# Designing an antibody Fv against a Rieske domain-containing protein

The target, a Rieske domain-containing protein from an Acidiferrobacteraceae bacterium: MTTELIHIANTTDIEPSGMFRAIINGHAYLVAHIDNEYYCTDDLCTHEDSSLYLGSLHGDCVSCTLHGSRFNLKTGEPLDEPAIEALKTYQVTQDGDKLLINPKPT

The starting Fv, numbered sequentially along each chain: VH: EVQLQESGPGLVKPSQSLSLTCTVTGYSITDFYHWNWLRQLPGNKLEWMGYIDFKGNTYYNPSLKRRISITRDTSKNQFFLQLNSVTTEDTATYYCARYRPSNGQLDYYWGQGTSVTVSS VL: DIQMTQTTSSLSASLGDRVTISCRASQDIVKELNWYQQKPDGTVKLLIYYASKLQSGVPSRFSGSGSGTDYSLTISNLDQDDIATYFCQQDTVNGTTFGGGTKLEIK

The predicted pose of the binder on its target:
């Protein structure tokens, strides 16, 4: 499988401490702007099919709206039960104002 | 209060260029947001044409990419549409609109629209 | 590019009716879908975002549903003020795509 980078967002799509949701080929990604860096994870909570984009970002962490499970968006790690499976994360590369991801999870 | 107002000629001949101006009051086009052009074709078909962002970068609908140019004059707080080589299929009502892409809850702030007819 | 299809271009109903307007995406959009109302004077207003979330200030007789590729807007207890054209819309990094619109008329 050839790994092509995917244009997932522009830097102007995402405010500092903001989030942006992108749908590419039926797959939902969450892009976050944290501490002047950009991070990308799956948008769907691993516990259930709930969009993390609709939750709240506080520091590095987002809360799942349905059950309150938190995830660290820099690492994908779940912080609270009931979620025990980490979010897939994707390496972000910035090319000027474009944000690109490697769709192969890190 | 933010307001967007479209202006320009209402009649353009085929093969010529369509040029429109969006004048923005109540907010600086360099502060944030995407500054969009859209059009409504006959049959209620809404088509997103493209935007210029607050940094001046442009993004265009692939269906129009060869014919469209969006520019701005930040000193006048205006942004512009140029659509080249028009045909009668470009007859539409044209809207400019402001859009906030992050944090999920924003809609487009639309201008009132301006009607453009492409006819000989 | 994602194509949005509204197969019904116009719809006629009576005051007090319940109507449902359908929208289909060319691929799974994972509820990334908004509904807009365009009044006869051309003004456009967001009704529903994320397929089912009601925008602030919109009456609760509007509701949205759907997942995957198939979405719908339901308007209950139709009112004269609901005469409008309704559009579904999806955002992408490359811009936005609208459905063809459904014009609602009340008889």
């Amino acid at each position: 499988m050839t790994t092509e980078l995917i244009h997932i967002a522009n830097t102007t799509d995402i405010e500092p401490s903001g989030m942006f949701r992108a749908i590419i080929n039926g797959h939902a990604y969450l892009v976050a702007h944290i501490d002047n860096e950009y991070y990308c994870t799956d948008d769907l909570c691993t516990h259930e099919d709930s969009s993390l984009y609709l939750g709240s970002l506080h520091g590095d962490c987002v809360s799942c709206t349905l059950h309150g499970s938190r995830f660290n968006l820099k690492t994908g790690e779940p912080l609270d039960e009931p979620a025990i499976e980490a979010l897939k994360t994707y390496q972000v590369t910035q090319d000027g104002d474009k944000l690109l991801i490697n769709p192969k999870p890190t | 209060e933010v307001q967007l107002q479209e202006s320009g000629p209402g009649l353009v001949k085929p093969s010529q260029s369509l040029s429109l101006t969006c004048t923005v009051t109540g907010y600086s086009i360099t502060d944030f947001y995407h500054w969009n052009w859209l059009r409504q074709l006959p049959g209620n078909k809404l088509e997103w044409m493209g935007y210029i962002d607050f940094k001046g970068n442009t993004y265009y609908n692939p269906s129009l990419k060869r014919r469209i140019s969006i520019t701005r004059d930040t000193s006048k707080n205006q942004f512009f549409l140029q659509l080249n080589s028009v045909t009668t299929e470009d007859t539409a009502t044209y809207y400019c609109a402001r859009y906030r892409p992050s944090n999920g809850q924003l809609d487009y702030y639309w201008g009132q629209g301006t009607s453009v007819t492409v006819s000989s | 590019d994602i194509q949005m299809t509204q197969t019904t271009s116009s719809l006629s109903a009576s005051l007090g009716d319940r109507v449902t307007i359908s929208c289909r995406a060319s691929q799974d959009i994972v509820k990334e879908l908004n509904w807009y109302q365009q009044k006869p004077d051309g003004t456009v207003k967001l009704l529903i975002y994320y397929a089912s979330k009601l925008q602030s200030g919109v009456p609760s007789r509007f509701s949205g549903s759907g997942s995957g590729t198939d979405y719908s807007l339901t308007i209950s207890n139709l009112d004269q003020d609901d005469i409008a054209t309704y559009f579904c819309q999806q955002d992408t990094v490359n811009g936005t795509t609208f459905g063809g619109g459904t014009k609602l008329e009340i008889k």

All structures and outcomes here are computed predictions for the binding interface, not measurements.

## CDR-H1, CDR-H3 and their neighbours

The first mutant combines VH K55Q, P101A and N103R with VL Y50L, and gives a large predicted loss. Originally, VH Lys55 and Pro101 rest against the target's Thr12 and Asp13, VH Asn103 hydrogen-bonds to its Glu15 and Tyr53, and VL Tyr50 covers its Arg21, Ser51 and Leu54. The mutant cannot be placed reliably, and no single replacement can be blamed.

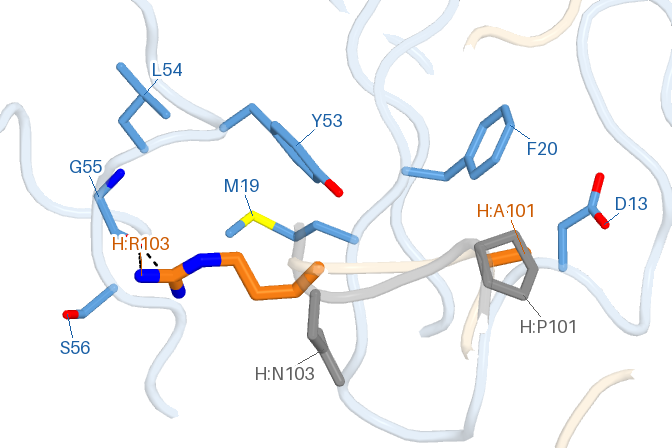
VH N103R and P101A near the target's Asp13, Met19 and Tyr53, with old side chains gray, new ones orange and target residues blue. In every panel, a dashed line is a polar contact in that particular model; a bond that most other predictions lack is treated as absent in the text.

VH H34L with VL D28N also brings a large predicted loss. VH His34 hydrogen-bonds to the target's Asp13, and VL Asp28 lies against its Gly26. Leucine's side chain cannot hydrogen-bond and asparagine removes a charge, but without a dependable pose either could be responsible.

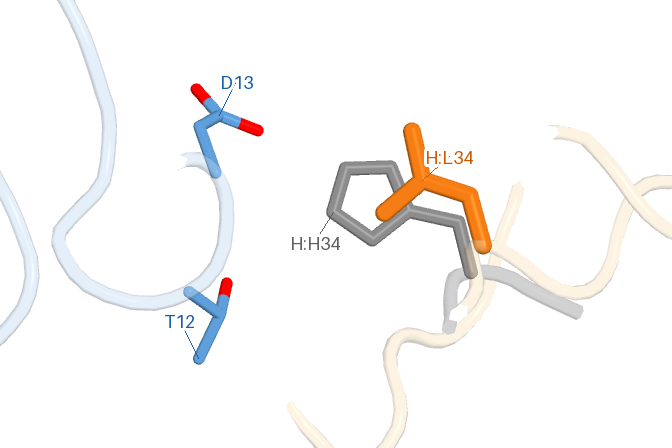
VH H34L, overlaid on the earlier design's pose, beside the target's Thr12 and Asp13.

Pairing VH F32W with R100K produces a predicted gain and becomes the running best. Where VH Phe32 meets only the target's Glu15, tryptophan spreads across the loop from Ile14 to Pro16. VH Lys100 only grazes that glutamate, which formed a salt bridge with arginine, and VH Asn103 loses its hydrogen bond to it. The broader ring plausibly outweighs these costs, though the replacements are not tested separately.

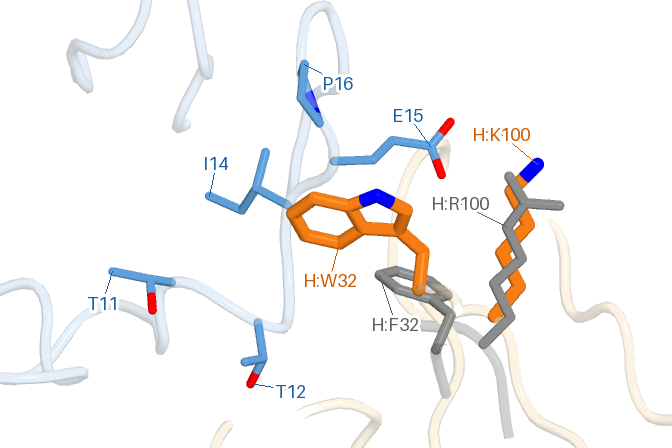
VH F32W and R100K beside the target's Ile14, Glu15 and Pro16.

A large predicted loss follows VH N57Y, P101T and N103I with VL Q27N. In the running best, VH Asn57 hydrogen-bonds to the target's Asp97, while the backbones of VH Pro101 and Asn103 bond to its Tyr53, the latter also to Met19. VL Gln27 is peripheral. Removing proline may loosen CDR-H3, but the mutant's placement is too uncertain to tell.

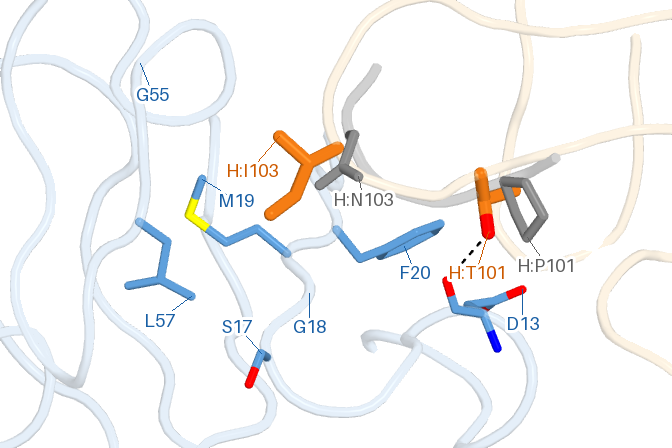
VH P101T and N103I near the target's Asp13, Met19 and Gly55.

On its own, VH N103K gives a predicted loss, with no trustworthy pose. Lysine could in principle keep asparagine's backbone bonds to the target's Met19 and Tyr53, so the contacts do not explain the result.

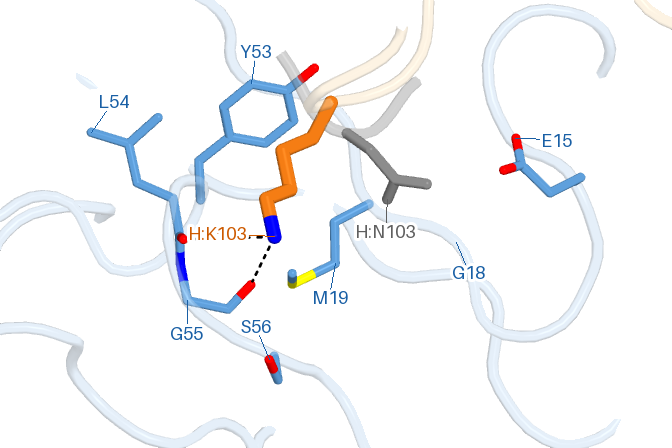
VH N103K among the target's Glu15, Met19 and Tyr53.

For VH W32H, the outcome is a large predicted loss. The complex is no longer modelled with confidence. Histidine is smaller and more polar than tryptophan, and probably cannot cover the target's Ile14, Glu15 and Pro16 as well.

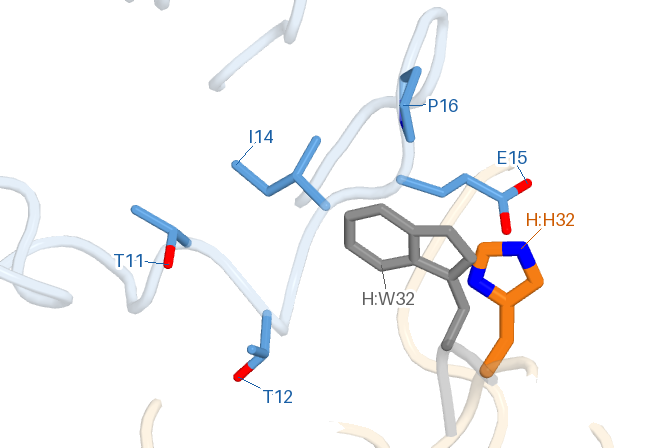
VH W32H beside the target's Ile14, Glu15 and Pro16.

## CDR-H2 and the light-chain loops

Combining VH D53H with VL Y50E leads to a large predicted loss and an unresolved pose. VH Asp53 hydrogen-bonds to Thr12, in a short target helix, and VL Tyr50 lies across the target's Arg21, Ser51 and Leu54. Histidine may crowd the threonine, or glutamate may be a poor substitute for a ring beside leucine.

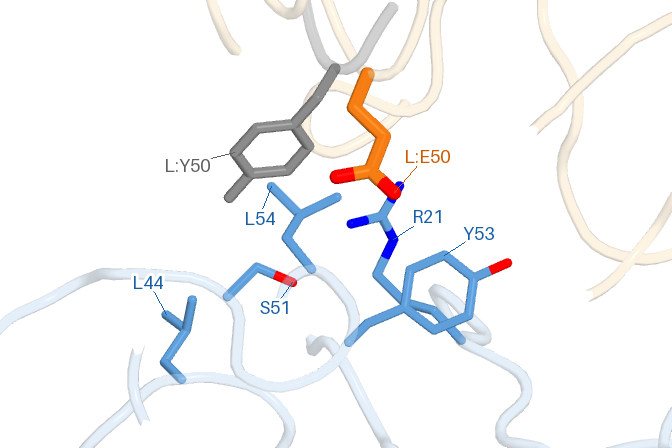
VL Y50E, overlaid on the earlier design's pose, near the target's Arg21, Ser51 and Leu54.

VH Y59W with VL D91E yields a predicted gain, and both are carried forward. VH Tyr59 touches the target's Asn10, whereas tryptophan also reaches the strand residues His7 and Lys98. VL position 91 makes no lasting target contact before or after, so the wider ring is the likelier contributor, though this remains an inference.

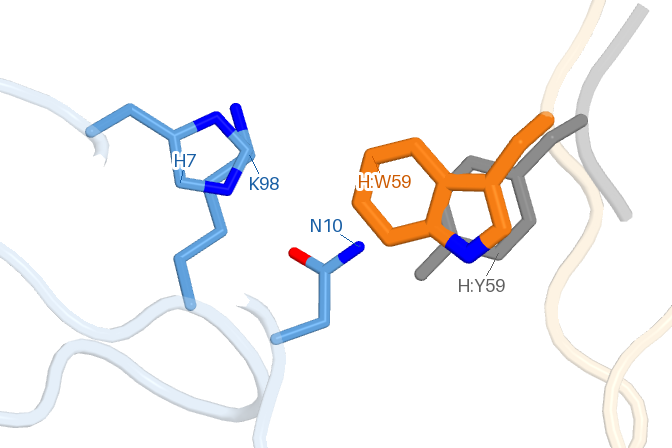
VH Y59W with the target's His7, Asn10 and Lys98.

The single replacement VL V30S causes a large predicted loss. Valine nestles against the target's Ile23, Gly26 and Ala28, a mostly nonpolar patch. Serine, which leaves the pose uncertain, presumably offers too little hydrophobic surface.

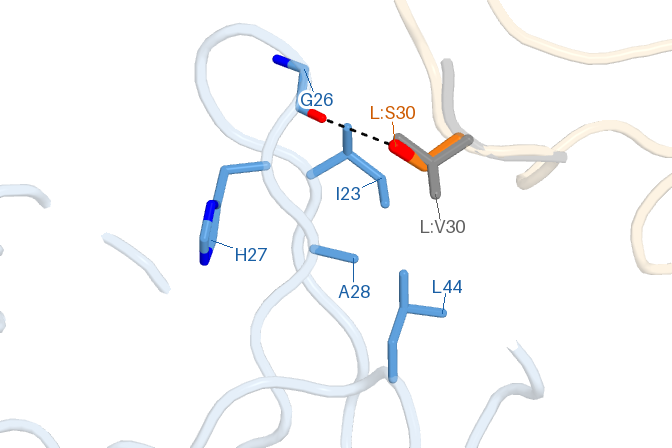
VL V30S beside the target's Ile23, Gly26 and Ala28.

VH D53T and N103K with VL Y50F and K53I give a predicted gain, and all enter the running best. VH Thr53 keeps contact with the target's Thr12 but drops the hydrogen bond. VH Lys103 trades the target's Glu15, contacted by asparagine in the preceding best, for its Tyr53 and the Gly55 backbone. VL Phe50 preserves tyrosine's contacts, and VL Ile53 settles against the target's Leu54, which lysine hardly reached.

Elsewhere, VH His34 switches from the target's Asp13 to Thr12, while VH Pro101 and VL Val30 lose contacts with its Tyr53 and Ala28, respectively. Better nonpolar coverage of the target's Leu54 may help. Since N103K alone was unfavorable, either its effect depends on context or the other replacements compensate.

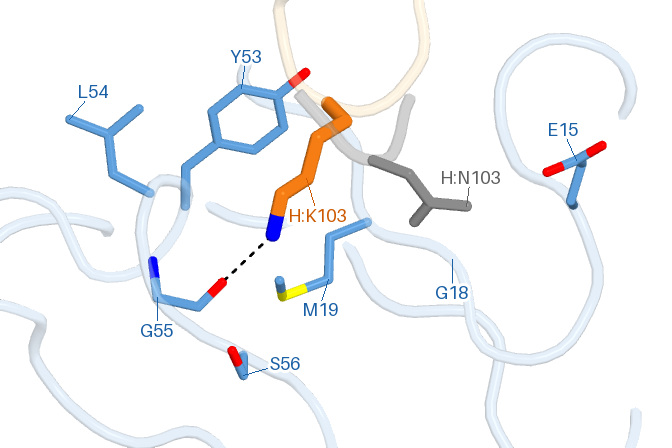
VH N103K near the target's Glu15, Tyr53 and Gly55.

With VH G104I and VL V30F comes a large predicted loss, and no credible placement. VH Gly104 skims the target's Tyr53, while VL Val30 meets its Ile23 and Gly26 and bonds through the backbone to Arg21. Both replacements add bulk, so crowding at either site is plausible.

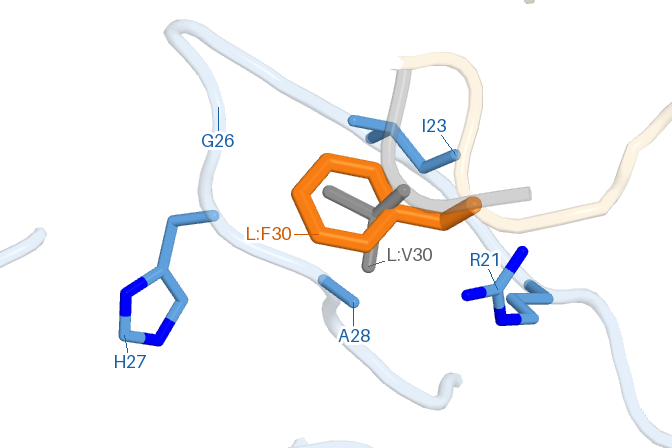
VL V30F near the target's Arg21, Ile23 and Gly26.

## Around the target's Thr12 and Arg21

VH W32Q results in a large predicted loss. Tryptophan now covers the target's Thr12 as well as Ile14 to Pro16, whereas the glutamine mutant has no well-defined pose. As with histidine, a smaller polar group seems unable to replace the broad ring.

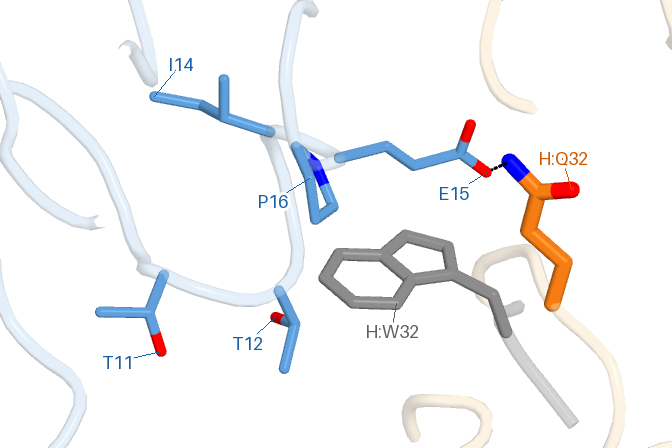
VH W32Q beside the target's Thr12, Ile14, Glu15 and Pro16.

A predicted gain accompanies VH F54H, which joins the running best. Both rings lie against the target's Thr12, and VH His34 loses its contacts with that residue. Histidine may suit a partly polar site, but the contacts offer no clear explanation.

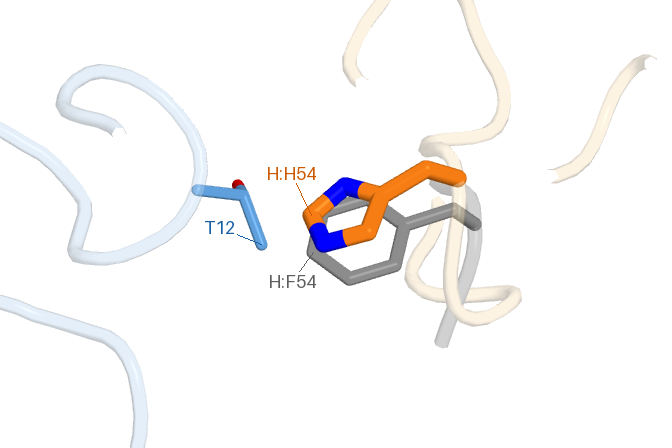
VH F54H next to the target's Thr12.

Together, VH W32R and S102N produce a large predicted loss. Arginine gives up tryptophan's hydrogen bond to the target's Thr12 backbone and only brushes Glu15 and Pro16, despite a charge that could complement the glutamate. VH Asn102 retains just a faint touch on the target's Tyr53, among serine's already marginal contacts. VH His34 regains a bond to that threonine, apparently too little to offset the missing ring.

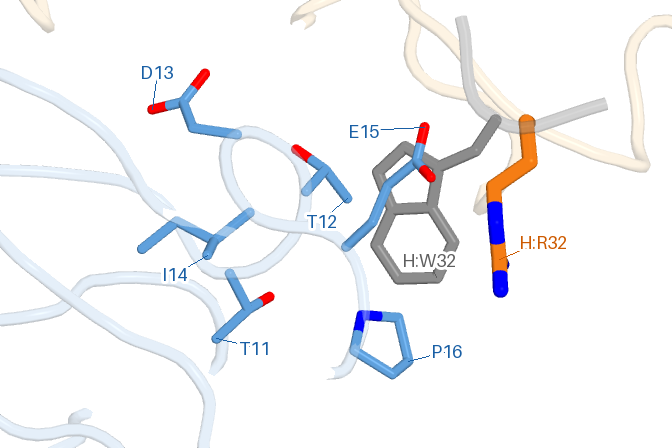
VH W32R near the target's Thr12, Glu15 and Pro16.

VH H54N and L106F with VL E32V and N94V show a large predicted loss. VL Val32 still touches the target's Arg21 and Ile23 but cannot form glutamate's salt bridge, and VL Val30 loses its backbone bond to the arginine. VH Asn54 scarcely reaches the target's Thr12, while VH Phe106 and VL Val94 lose already faint contacts. Other contacts reshuffle around the target's Ala28, Tyr53 and Leu54. The missing salt bridge is a plausible cause, though it is not isolated.

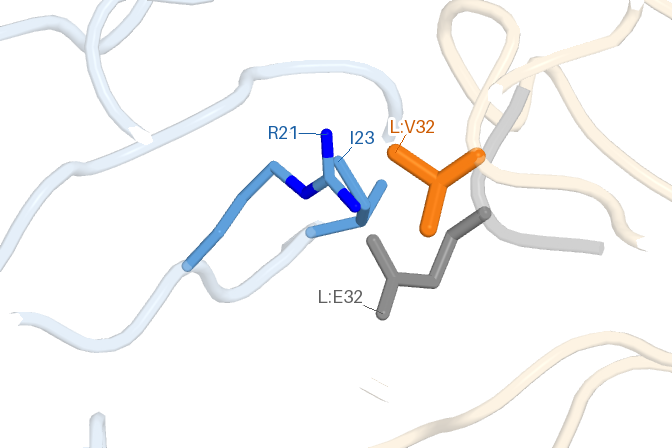
VL E32V with the target's Arg21 and Ile23.

## The interface as a whole

The overall best carries VH F32W, D53T, F54H, Y59W, R100K and N103K, with VL Y50F, K53I and D91E. It represents a large predicted gain over the start, with a moderately confident interface.

Its sequence: VH: EVQLQESGPGLVKPSQSLSLTCTVTGYSITDWYHWNWLRQLPGNKLEWMGYITHKGNTWYNPSLKRRISITRDTSKNQFFLQLNSVTTEDTATYYCARYKPSKGQLDYYWGQGTSVTVSS VL: DIQMTQTTSSLSASLGDRVTISCRASQDIVKELNWYQQKPDGTVKLLIYFASILQSGVPSRFSGSGSGTDYSLTISNLDQDDIATYFCQQETVNGTTFGGGTKLEIK

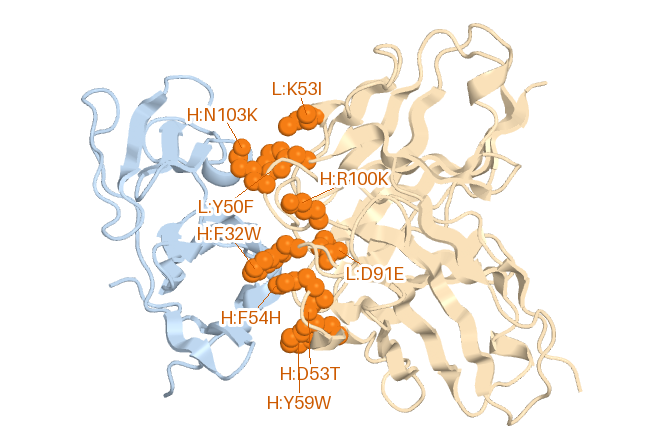
The final complex, with the target pale blue, the binder pale orange and side chains that differ from the start as orange spheres.

The predictions favor broad rings on the heavy chain: VH Trp32 across the target's Thr12 to Pro16, and, less certainly, VH Trp59 against its His7, Asn10 and Lys98. The target's Thr12 also accommodates VH Thr53 and prefers histidine to phenylalanine at VH 54.

On the light chain, they favor nonpolar side chains: a compact VL Val30 at the target's Ile23, and VL Phe50 and Ile53 at its Leu54. The final model also pairs VL Glu32 with the target's Arg21, VH Lys100 with its Glu15 and VH Asn57 with its Asp97, though none of these is tested alone.

The clearest things to avoid are smaller polar residues at VH 32 and serine at VL 30. Arginine at VH 32, added bulk at VL 30 and removal of the VL Glu32 charge are also suspect, but that evidence comes from combined replacements.